# Mutations in a minibinder against a Planctomycetales DUF2190 family protein

The target was a DUF2190 family protein from a Planctomycetales bacterium.

Target sequence: MSLTTFRQTGDLIDYTPSGAASAGDIVVQSELVGQVVADLAAGQKGALRIEGVITAPKLSSDEVDIGDVLYWDAGNSRCTTTASTHKIMGKAVSAAGSGATSVDVKLTPQMLTPSA

Starting binder sequence: SKKAEIMEKIYEVYKGPNVDYVYGMMDGVLDLIEEGKSPEEIEALIREKMAIYKKQGVSVKEVAEDVINLIENHVEEYLEELKNVKEVLKKYVQ

Backbone model:
Amino acid sequence: MSLTTFRQTGDLIDYTPSGAASAGDIVVQSELVGQVVADLAAGQKGALRIEGVITAPKLSSDEVDIGDVLYWDAGNSRCTTTASTHKIMGKAVSAAGSGATSVDVKLTPQMLTPSA
Amino acid sequence: SKKAEIMEKIYEVYKGPNVDYVYGMMDGVLDLIEEGKSPEEIEALIREKMAIYKKQGVSVKEVAEDVINLIENHVEEYLEELKNVKEVLKKYVQ
């Protein structure tokens, strides 16, 4: 009996929302940040994307450089370079200076240090 | 700014389980107060945020309770507009 077995590649994980979810919604499950890939009804089993590059909103006044750690500000539904109490979402893979309202994020499924 | 002063106080006094949502609610509400938005526009923001939070599995009743308590005990004296925000949030606590 193997102590562990391969299950799946892990780009997507199973997700069953408690209420209707829309494609593109960001869901935080403890330290894991994922994107809903397709519209789901409450109780419908679907998928969260936890790896890959997505385009996410940012506050236009924030200045984001490639490589910056990005956190998900769930209270404002946007990413941020400010750790605060937010969960790590990933790293910026595009520069997005003042005036830009979005940034490309490489999602990181594992967090080594809890957000503050 | 007055918003920054209030937010620093909020960061100091509120460490409860709904921290991201309490902070996000106050951040958004204070932005609109500073912009001179109407009470109806501020209520619309609150409704929008609460709908998003509910989709994420958050107890909107708990968030409302925490924000009301925060306003009443720590920040209401800074801005009269926070009294109206408190009344809107009471709709969620029944």
């Amino acid at each position: 009996m193997s102590l562990t077995t391969f299950r799946q590649t892990g780009d997507l994980i199973d997700y069953t929302p408690s209420g209707a979810a829309s494609a593109g919604d960001i869901v935080v499950q403890s330290e894991l940040v994922g994107q809903v890939v397709a519209d789901l009804a409450a109780g419908q089993k679907g998928a969260l994307r936890i790896e890959g590059v997505i385009t996410a909103p940012k506050l236009s006044s924030d200045e984001v450089d490639i490589g910056d750690v990005l956190y998900w500000d769930a209270g404002n539904s946007r990413c941020t370079t400010t750790a605060s109490t937010h969960k790590i979402m990933g790293k910026a893979v595009s520069a997005a200076g003042s005036g830009a309202t979005s940034v490309d994020v490489k999602l990181t499924p594992q967090m080594l240090t809890p957000s503050a | 700014s007055k918003k920054a002063e209030i937010m620093e106080k909020i960061y100091e006094v509120y460490k409860g389980p709904n921290v991201d949502y309490v902070y996000g609610m106050m951040d958004g509400v204070l932005d609109l107060i500073e912009e001179g938005k109407s009470p109806e526009e501020i209520e619309a923001l609150i409704r929008e945020k609460m709908a998003i939070y509910k989709k994420q599995g958050v107890s909107v009743k708990e968030v409302a309770e925490d924000v009301i308590n925060l306003i009443e005990n720590h920040v209401e004296e800074y801005l009269e507009e926070l009294k109206n925000v408190k009344e809107v949030l009471k709709k969620y606590v029944q």

All structures and binding effects described here were predicted by computation, and none was measured.

## Design 1: V19I+D20L+Y23I+K55D

V19I+D20L+Y23I+K55D was a far poorer predicted binder than the starting design, which remained the current lead. In the starting complex, binder Val19 and Asp20 lay against target Thr85, with Asp20 also hydrogen-bonding to it and Tyr23 grazing it. Binder Lys55 formed a salt bridge with target Asp25.

The variant could not be placed reliably on the target. Leucine cannot make a side-chain hydrogen bond, and aspartate at position 55 would offer acid to acid. Either change could have been costly, but their effects were not separated.

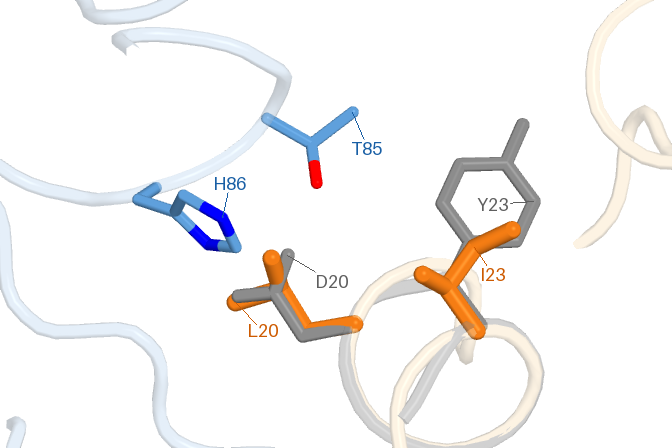
D20L and Y23I near target Thr85 and His86, superimposed on the earlier pose, with old side chains in gray, new ones in orange and target residues in blue. In every panel, a dashed line is a polar contact in that particular model; the description keeps to bonds found in a majority of the models.

## Design 2: G24Q

G24Q was strongly disfavored by the calculation and was dropped. Gly24, in the binder's second helix, had made glancing contact with the target loop at Gly75 and Asn76. With glutamine there, no dependable binding arrangement emerged. Glycine lets a helix approach another surface very closely, so the likely explanation was a lack of room for the added side chain.

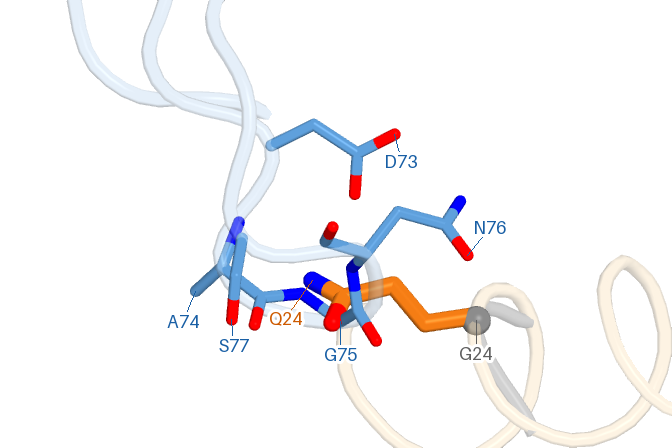
G24Q, superimposed on the earlier pose, beside target Asp73 through Ser77.

## Design 3: E8A+D27E+K55R

E8A+D27E+K55R was superior by the score and became the current lead. Binder position 8 had no lasting contact with the target in either form. Glu27 kept the hydrogen bond that Asp27 had made to target Asn76, but lost the salt bridge to Arg78 and lay near the similarly charged Asp73.

Binder Arg55 preserved the salt bridge to target Asp25. Arginine's broad guanidinium group offers more hydrogen-bond donors than lysine's amine, making it a plausible source of the gain, although no mutation was tested alone.

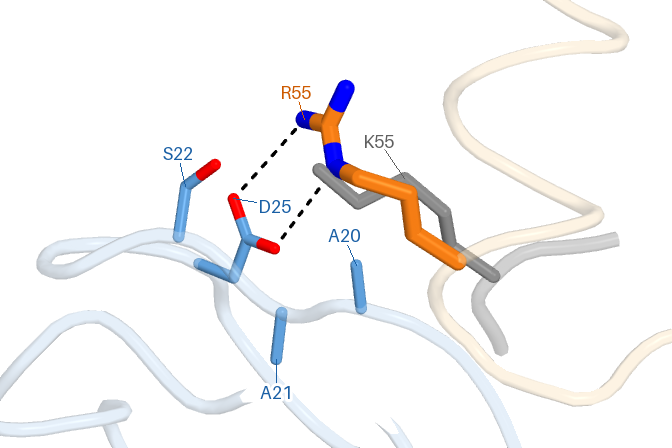
K55R with target Ala20, Ala21, Ser22 and Asp25.

## Design 4: K49L+Y53D+R55K

K49L+Y53D+R55K was predicted to impair binding severely, and the current lead stood. In the binder's third helix, Lys49 had hydrogen-bonded to target Asn76 and the backbone of Gly75. Binder Tyr53 had bonded to that backbone too, while resting against Gly75.

The variant's position on the target was uncertain. Leucine removed a donor and aspartate removed an aromatic ring, probably loosening the hold on this loop. The return to Lys55 was a less likely cause, since lysine had paired with target Asp25 in the starting design.

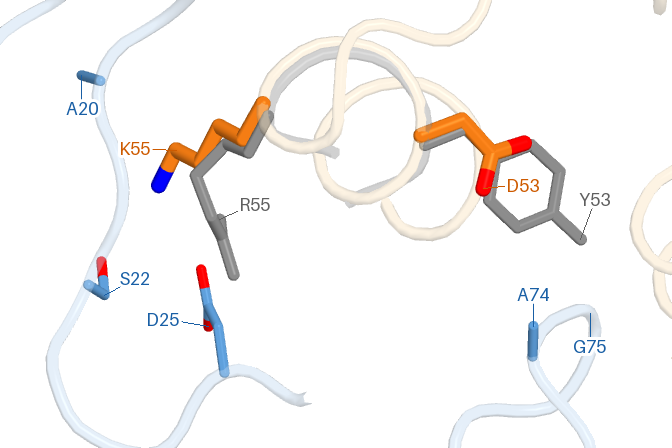
R55K and Y53D, superimposed on the earlier pose, with target Ala20, Ser22, Asp25, Ala74 and Gly75.

## Design 5: K54A+L79A

The predicted effect of K54A+L79A was positive, and this design became the current lead. Neither position, in the binder's third and fifth helices respectively, touched the target consistently before or after mutation. Alanine suits helices and may have subtly adjusted the fold, but the contacts did not explain the gain.

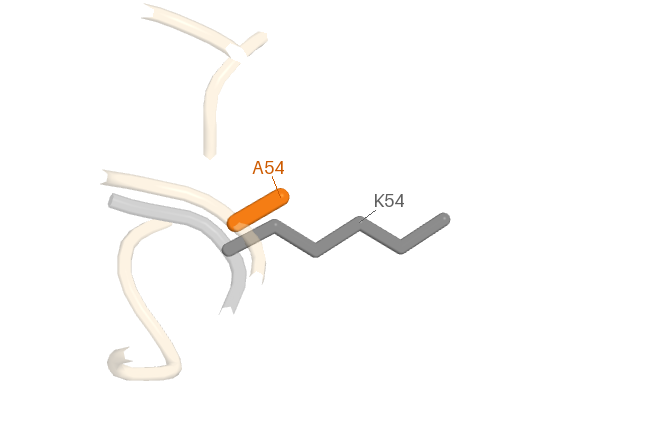
K54A, with no target residue close enough to be drawn.

## Design 6: L30I

L30I left the predicted binding essentially unchanged and was not adopted. This position in the binder's second helix made no sustained target contact with either residue. Exchanging one hydrophobic side chain for its isomer was apparently tolerated there.

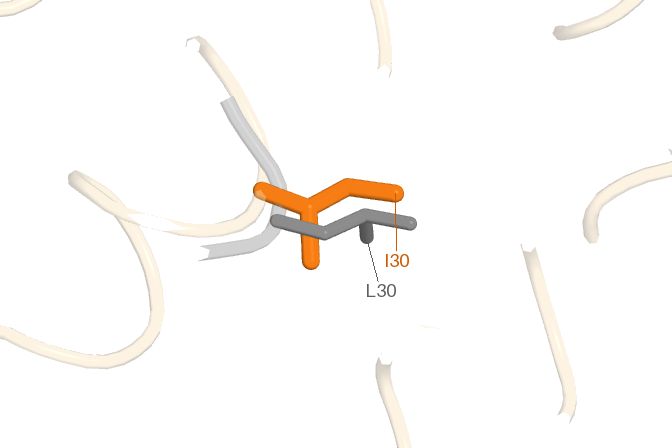
L30I, with no target residue within drawing range.

## Design 7: V19P

V19P was about level with the current lead by the score, so the lead was retained. Binder Pro19 rested against target Thr85 as valine had, suggesting that either compact, nonpolar side chain could serve. The neighboring binder Asp20 gained a hydrogen bond and close packing with target His86, yet these additions brought no clear predicted benefit.

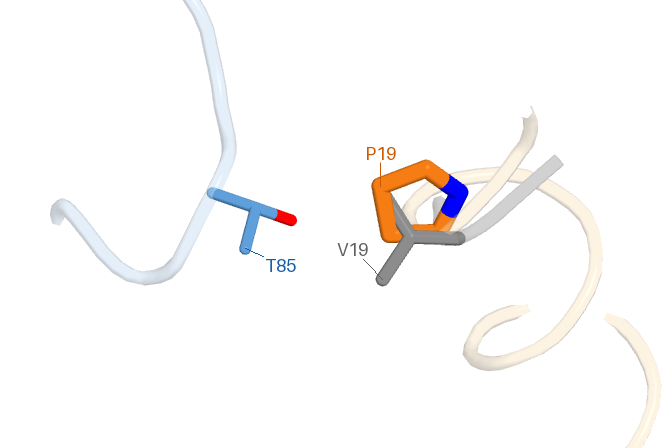
V19P beside target Thr85.

## Design 8: A4P+V19P+L30I+Q56D

A4P+V19P+L30I+Q56D was favored by the calculation and took over as the current lead. Binder positions 4 and 30 remained without steady target contacts. Pro19 again lay against target Thr85, and binder Asp20 again engaged His86.

Binder Gln56 had hydrogen-bonded to the backbone of target Ile26. The shorter Asp56 instead bonded to the backbone of Val28 and nestled against that residue, a fitting role for a carboxylate, which can accept a bond from a strand's NH group. Binder Arg55 exchanged packing against target Ala20 for a hydrogen bond to its backbone.

Because V19P and L30I had each been neutral alone, Q56D was an attractive explanation, but A4P or a combined effect could not be excluded.

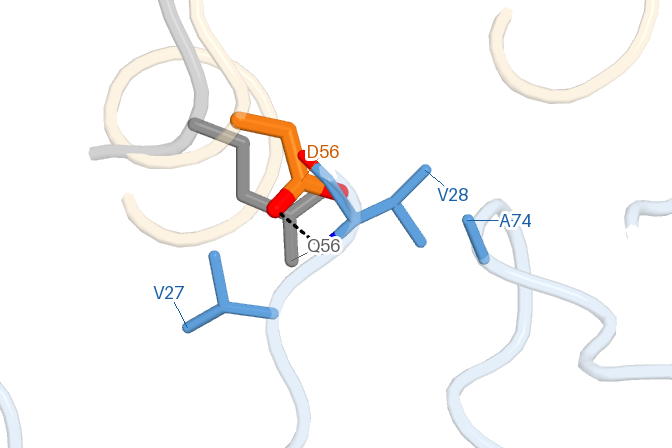
Q56D near target Val27, Val28 and Ala74, with the old binder superimposed on the new pose.

## Design 9: Y21K+R55Y+D56L

Y21K+R55Y+D56L was far inferior by the score and was discarded. Binder Tyr21 had leaned on target Ala74. Binder Arg55 had lain along target Pro17, Ala21 and Asp25, bonding to the Ala20 backbone and forming its salt bridge with Asp25, while Asp56 held the Val28 backbone.

No trustworthy complex was obtained. The mutations removed an aromatic surface at position 21, a positive charge at 55 and a hydrogen-bond acceptor at 56, any of which might have mattered.

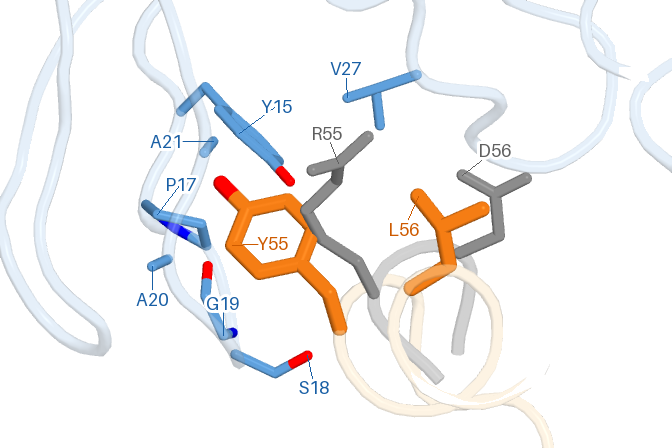
R55Y and D56L, superimposed on the earlier pose, with target Tyr15, Pro17 through Ala21, and Val27.

## Design 10: D56Y

D56Y had a large negative predicted effect, leaving the current lead in place. Binder Tyr56 gave up aspartate's hydrogen bond and packing with target Val28 and bonded to the Ile26 backbone, as glutamine once had. Elsewhere, binder Arg55 lost its packing against target Ala21 and Asp25, and binder Asp20 lost its packing against His86.

The bulky ring therefore seemed to disturb the fit well beyond its own site. This single mutation supported a preference for a short polar side chain beside the target strand.

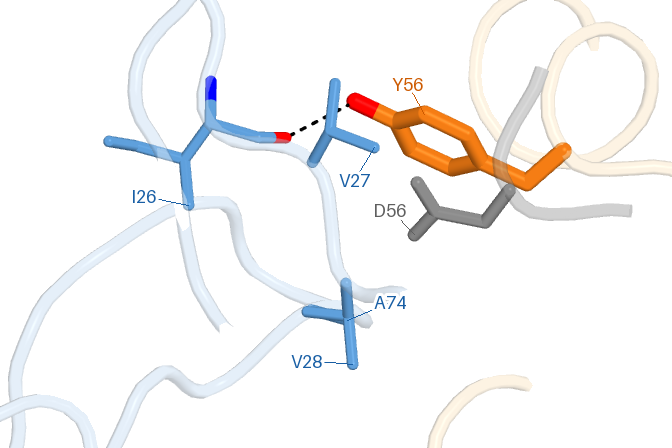
D56Y with target Ile26, Val27, Val28 and Ala74.

## Design 11: K49P+Y53R

K49P+Y53R was heavily disfavored by the calculation and was not kept. Both original binder residues had hydrogen-bonded to the backbone of target Gly75, with Lys49 also reaching Asn76 and Tyr53 providing packing. The variant had no well-defined placement. Proline could not replace lysine's bonds and may have distorted the third helix, though its effect was entangled with the loss of tyrosine.

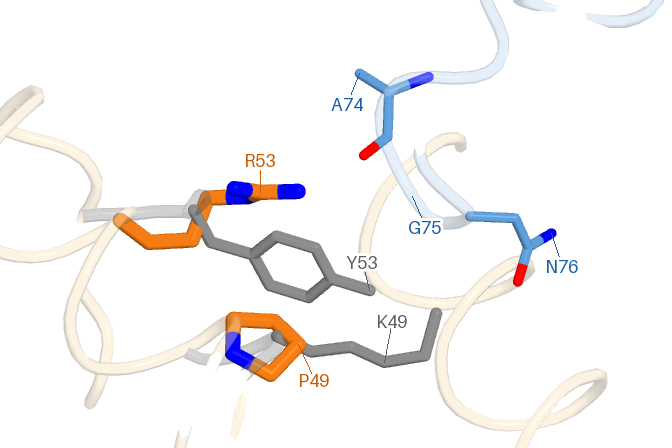
Y53R and K49P, superimposed on the earlier pose, beside target Ala74, Gly75 and Asn76.

## Design 12: Y53R

Y53R alone gave a much poorer predicted binder, and the current lead was unchanged. Binder Arg53 still hydrogen-bonded to the backbone of target Gly75 but no longer lay snugly against it.

Nearby contacts shifted. Binder Arg55 lost its bond to the target Ala20 backbone, gaining backbone bonds with Ser18 and Ile26 and packing with Gly19. Binder Asp56 lost its hold on target Val28. The hydrogen bond at position 53 was evidently insufficient, and tyrosine's ring probably helped to seat the helix against the exposed glycine.

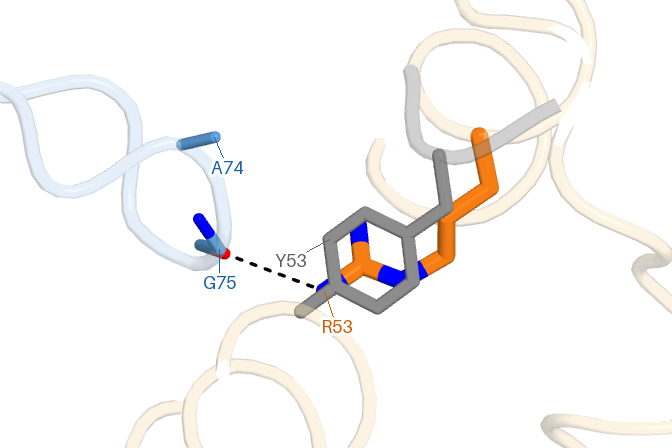
Y53R beside target Ala74 and Gly75.

## Design 13: Y11R

Y11R was predicted to improve binding and became the current lead. Tyr11, in the binder's first helix, had made no persistent target contact, whereas Arg11 just brushed target Ser84. A long, flexible, charged side chain may have suited this polar edge of the interface, but so light a contact did not fully explain the gain.

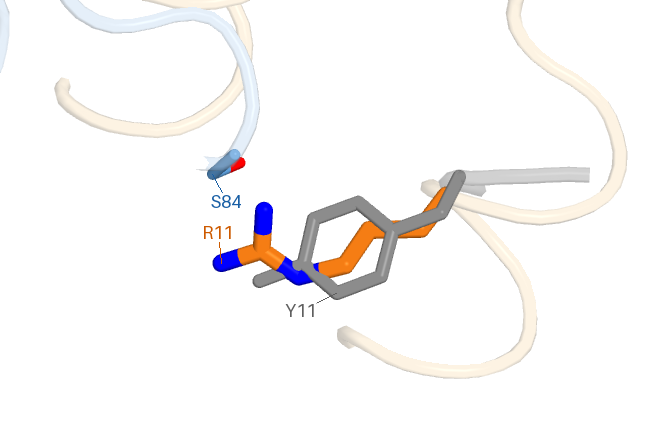
Y11R near target Ser84.

## Design 14: Y21V+I52N+D56W

Y21V+I52N+D56W fell far below the current lead by the score and was set aside. Binder Tyr21 had covered target Ala74, Ile52 had skimmed Ser77, and Asp56 had engaged Val28. The variant could not be positioned with confidence.

Tryptophan at position 56 recalled the unfavorable tyrosine of design 10, making excess bulk a reasonable suspect. Valine's shorter reach and the loss of hydrophobic surface at position 52 may also have contributed.

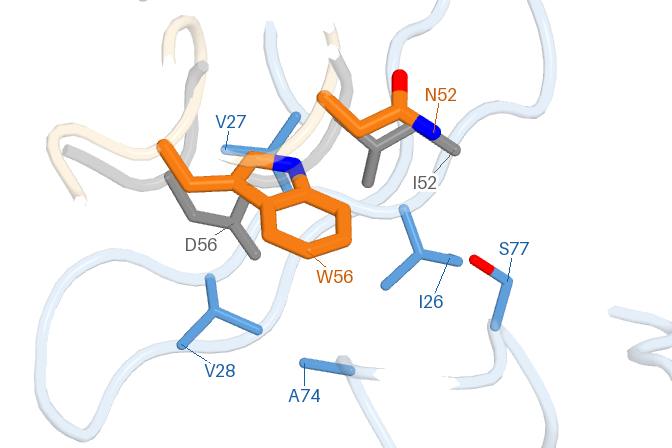
D56W and I52N, superimposed on the earlier pose, with target Ile26, Val27, Val28, Ala74 and Ser77.

## Design 15: E27A+G28N+Y53L

For E27A+G28N+Y53L, the predicted effect was strongly negative, and the mutations were rejected. All three binder positions had faced one target loop: Glu27 bonded to Asn76, Gly28 lightly touched it, and Tyr53 held Gly75.

The modelled arrangement was unreliable. Alanine and leucine offered no side-chain hydrogen bonds, and asparagine added bulk where glycine had been. Any relief from removing the negative charge near target Asp73 did not compensate.

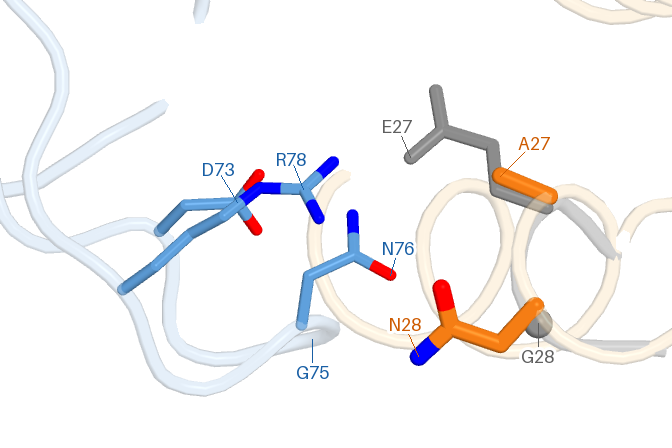
E27A and G28N, superimposed on the earlier pose, with target Asp73, Gly75, Asn76 and Arg78.

## Design 16: I52E+A54S

I52E+A54S was predicted to impair binding greatly and was not carried forward. Binder Ile52 had only grazed target Ser77, and Ala54 had by then acquired a hydrogen bond to Ser18 through its own backbone, which serine could in principle have kept.

The variant nevertheless lacked a credible binding position. A new charge at position 52 or weaker helix formation with serine might have been responsible, but the old contacts did not account for so large a loss.

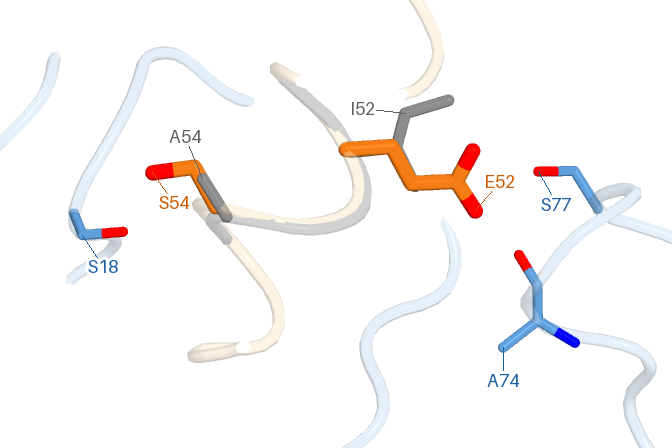
A54S and I52E, superimposed on the earlier pose, with target Ser18, Ala74 and Ser77.

## Design 17: R11Q+D20S+E27N+Y53V

R11Q+D20S+E27N+Y53V was markedly inferior by the score, so the current lead stayed. Binder Arg11 had reached toward target Ser84, Asp20 had bonded to Thr85 and His86, Glu27 to Asn76, and Tyr53 to the Gly75 backbone.

No convincing complex formed in the prediction. Glutamine, serine and asparagine remained polar but were shorter and uncharged, while valine lacked both the ring and hydroxyl of tyrosine. Several interactions may have weakened together.

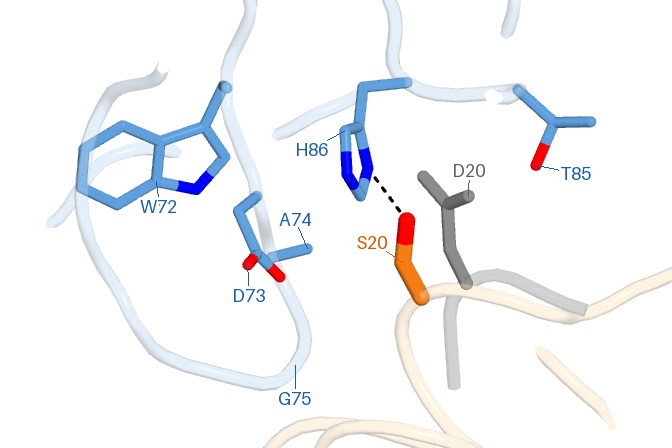
D20S with target Trp72 through Gly75, Thr85 and His86.

## Design 18: L70I

L70I was neither favored nor disfavored to any clear degree by the calculation, and the current lead was kept. Position 70, in the binder's fourth helix, had no regular target contact with either residue. As with L30I, a conservative exchange outside the contact surface appeared to matter little.

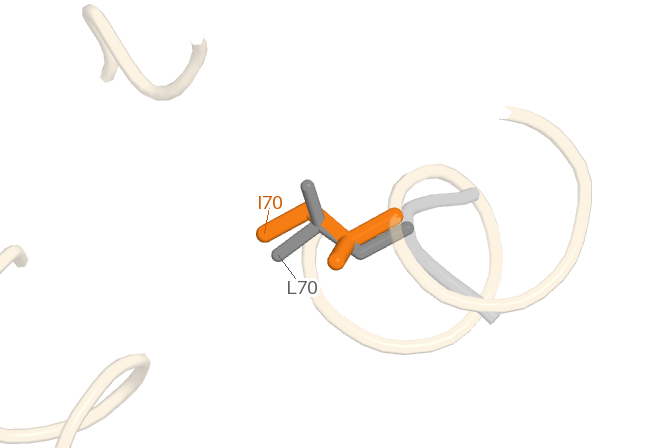
L70I, with no target residue near enough to be shown.

## Design 19: D20M+Y21M+E27M+Y53W

D20M+Y21M+E27M+Y53W was a far poorer predicted binder and was not adopted. Methionine replaced the binder carboxylates that had bonded to target Thr85, His86 and Asn76, as well as the ring that had rested on Ala74. Tryptophan kept position 53 aromatic but changed its size and donor geometry.

The variant's placement was again doubtful. Hydrophobic surface probably could not substitute for directional polar contacts, although no single mutation could be blamed.

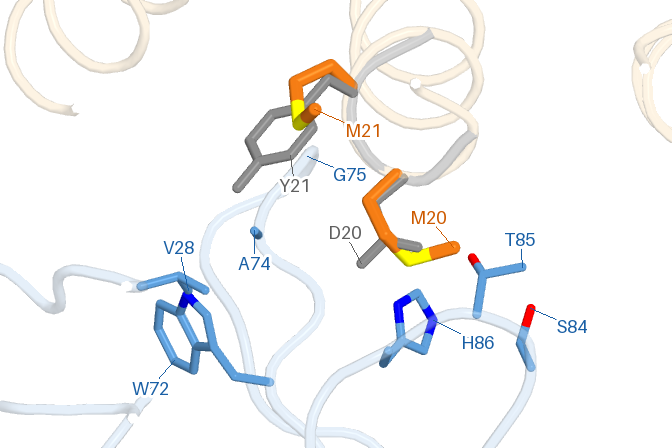
D20M and Y21M, superimposed on the earlier pose, with target Val28, Trp72, Ala74, Gly75 and Ser84 through His86.

## The best design and the target's preferences

Design 13 was the best overall, far superior to the start by the score and with a confidently predicted interface. It carried A4P+E8A+Y11R+V19P+D27E+L30I+K54A+K55R+Q56D+L79A.

Final binder sequence: SKKPEIMAKIREVYKGPNPDYVYGMMEGVIDLIEEGKSPEEIEALIREKMAIYARDGVSVKEVAEDVINLIENHVEEYAEELKNVKEVLKKYVQ

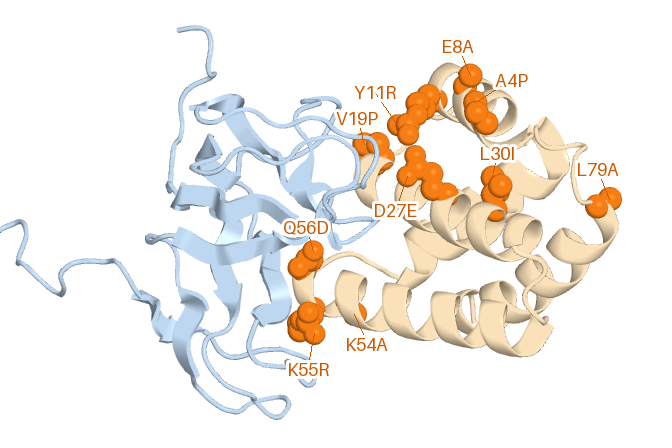
The whole final complex, with the target in pale blue, the binder in pale orange and side chains that differ from the start as orange spheres.

The predictions favored a close fit around the target loop from Ala74 to Asn76. Binder Tyr53 supplied both a ring and a hydrogen bond at Gly75, and Gly24 apparently left room for the loop. Single mutations supported both choices. Less directly supported were an aromatic residue at binder position 21 against Ala74, a donor such as Lys49 for the Gly75 backbone, and a hydrogen-bonding residue such as Glu27 for Asn76.

On one flank, the calculations favored a positive residue at binder position 55, arginine in the best design, for target Asp25 and the Ala20 backbone. Beside it, the short Asp56 suited the Val28 backbone, while Ala54 met Ser18 through its main chain. On the other flank, binder Asp20 bonded to target Thr85 and His86, valine or proline served at position 19, and arginine was preferred to tyrosine at position 11.

The predictions argued against adding bulk at binder position 24, placing large rings at 56 and replacing Tyr53. More tentatively, they disfavored making position 52 polar or trading polar contacts for hydrophobic ones. Like charges remained between binder Glu27 and target Asp73 and between binder Lys3 and target Arg78, but the effect of relieving either alone was untested.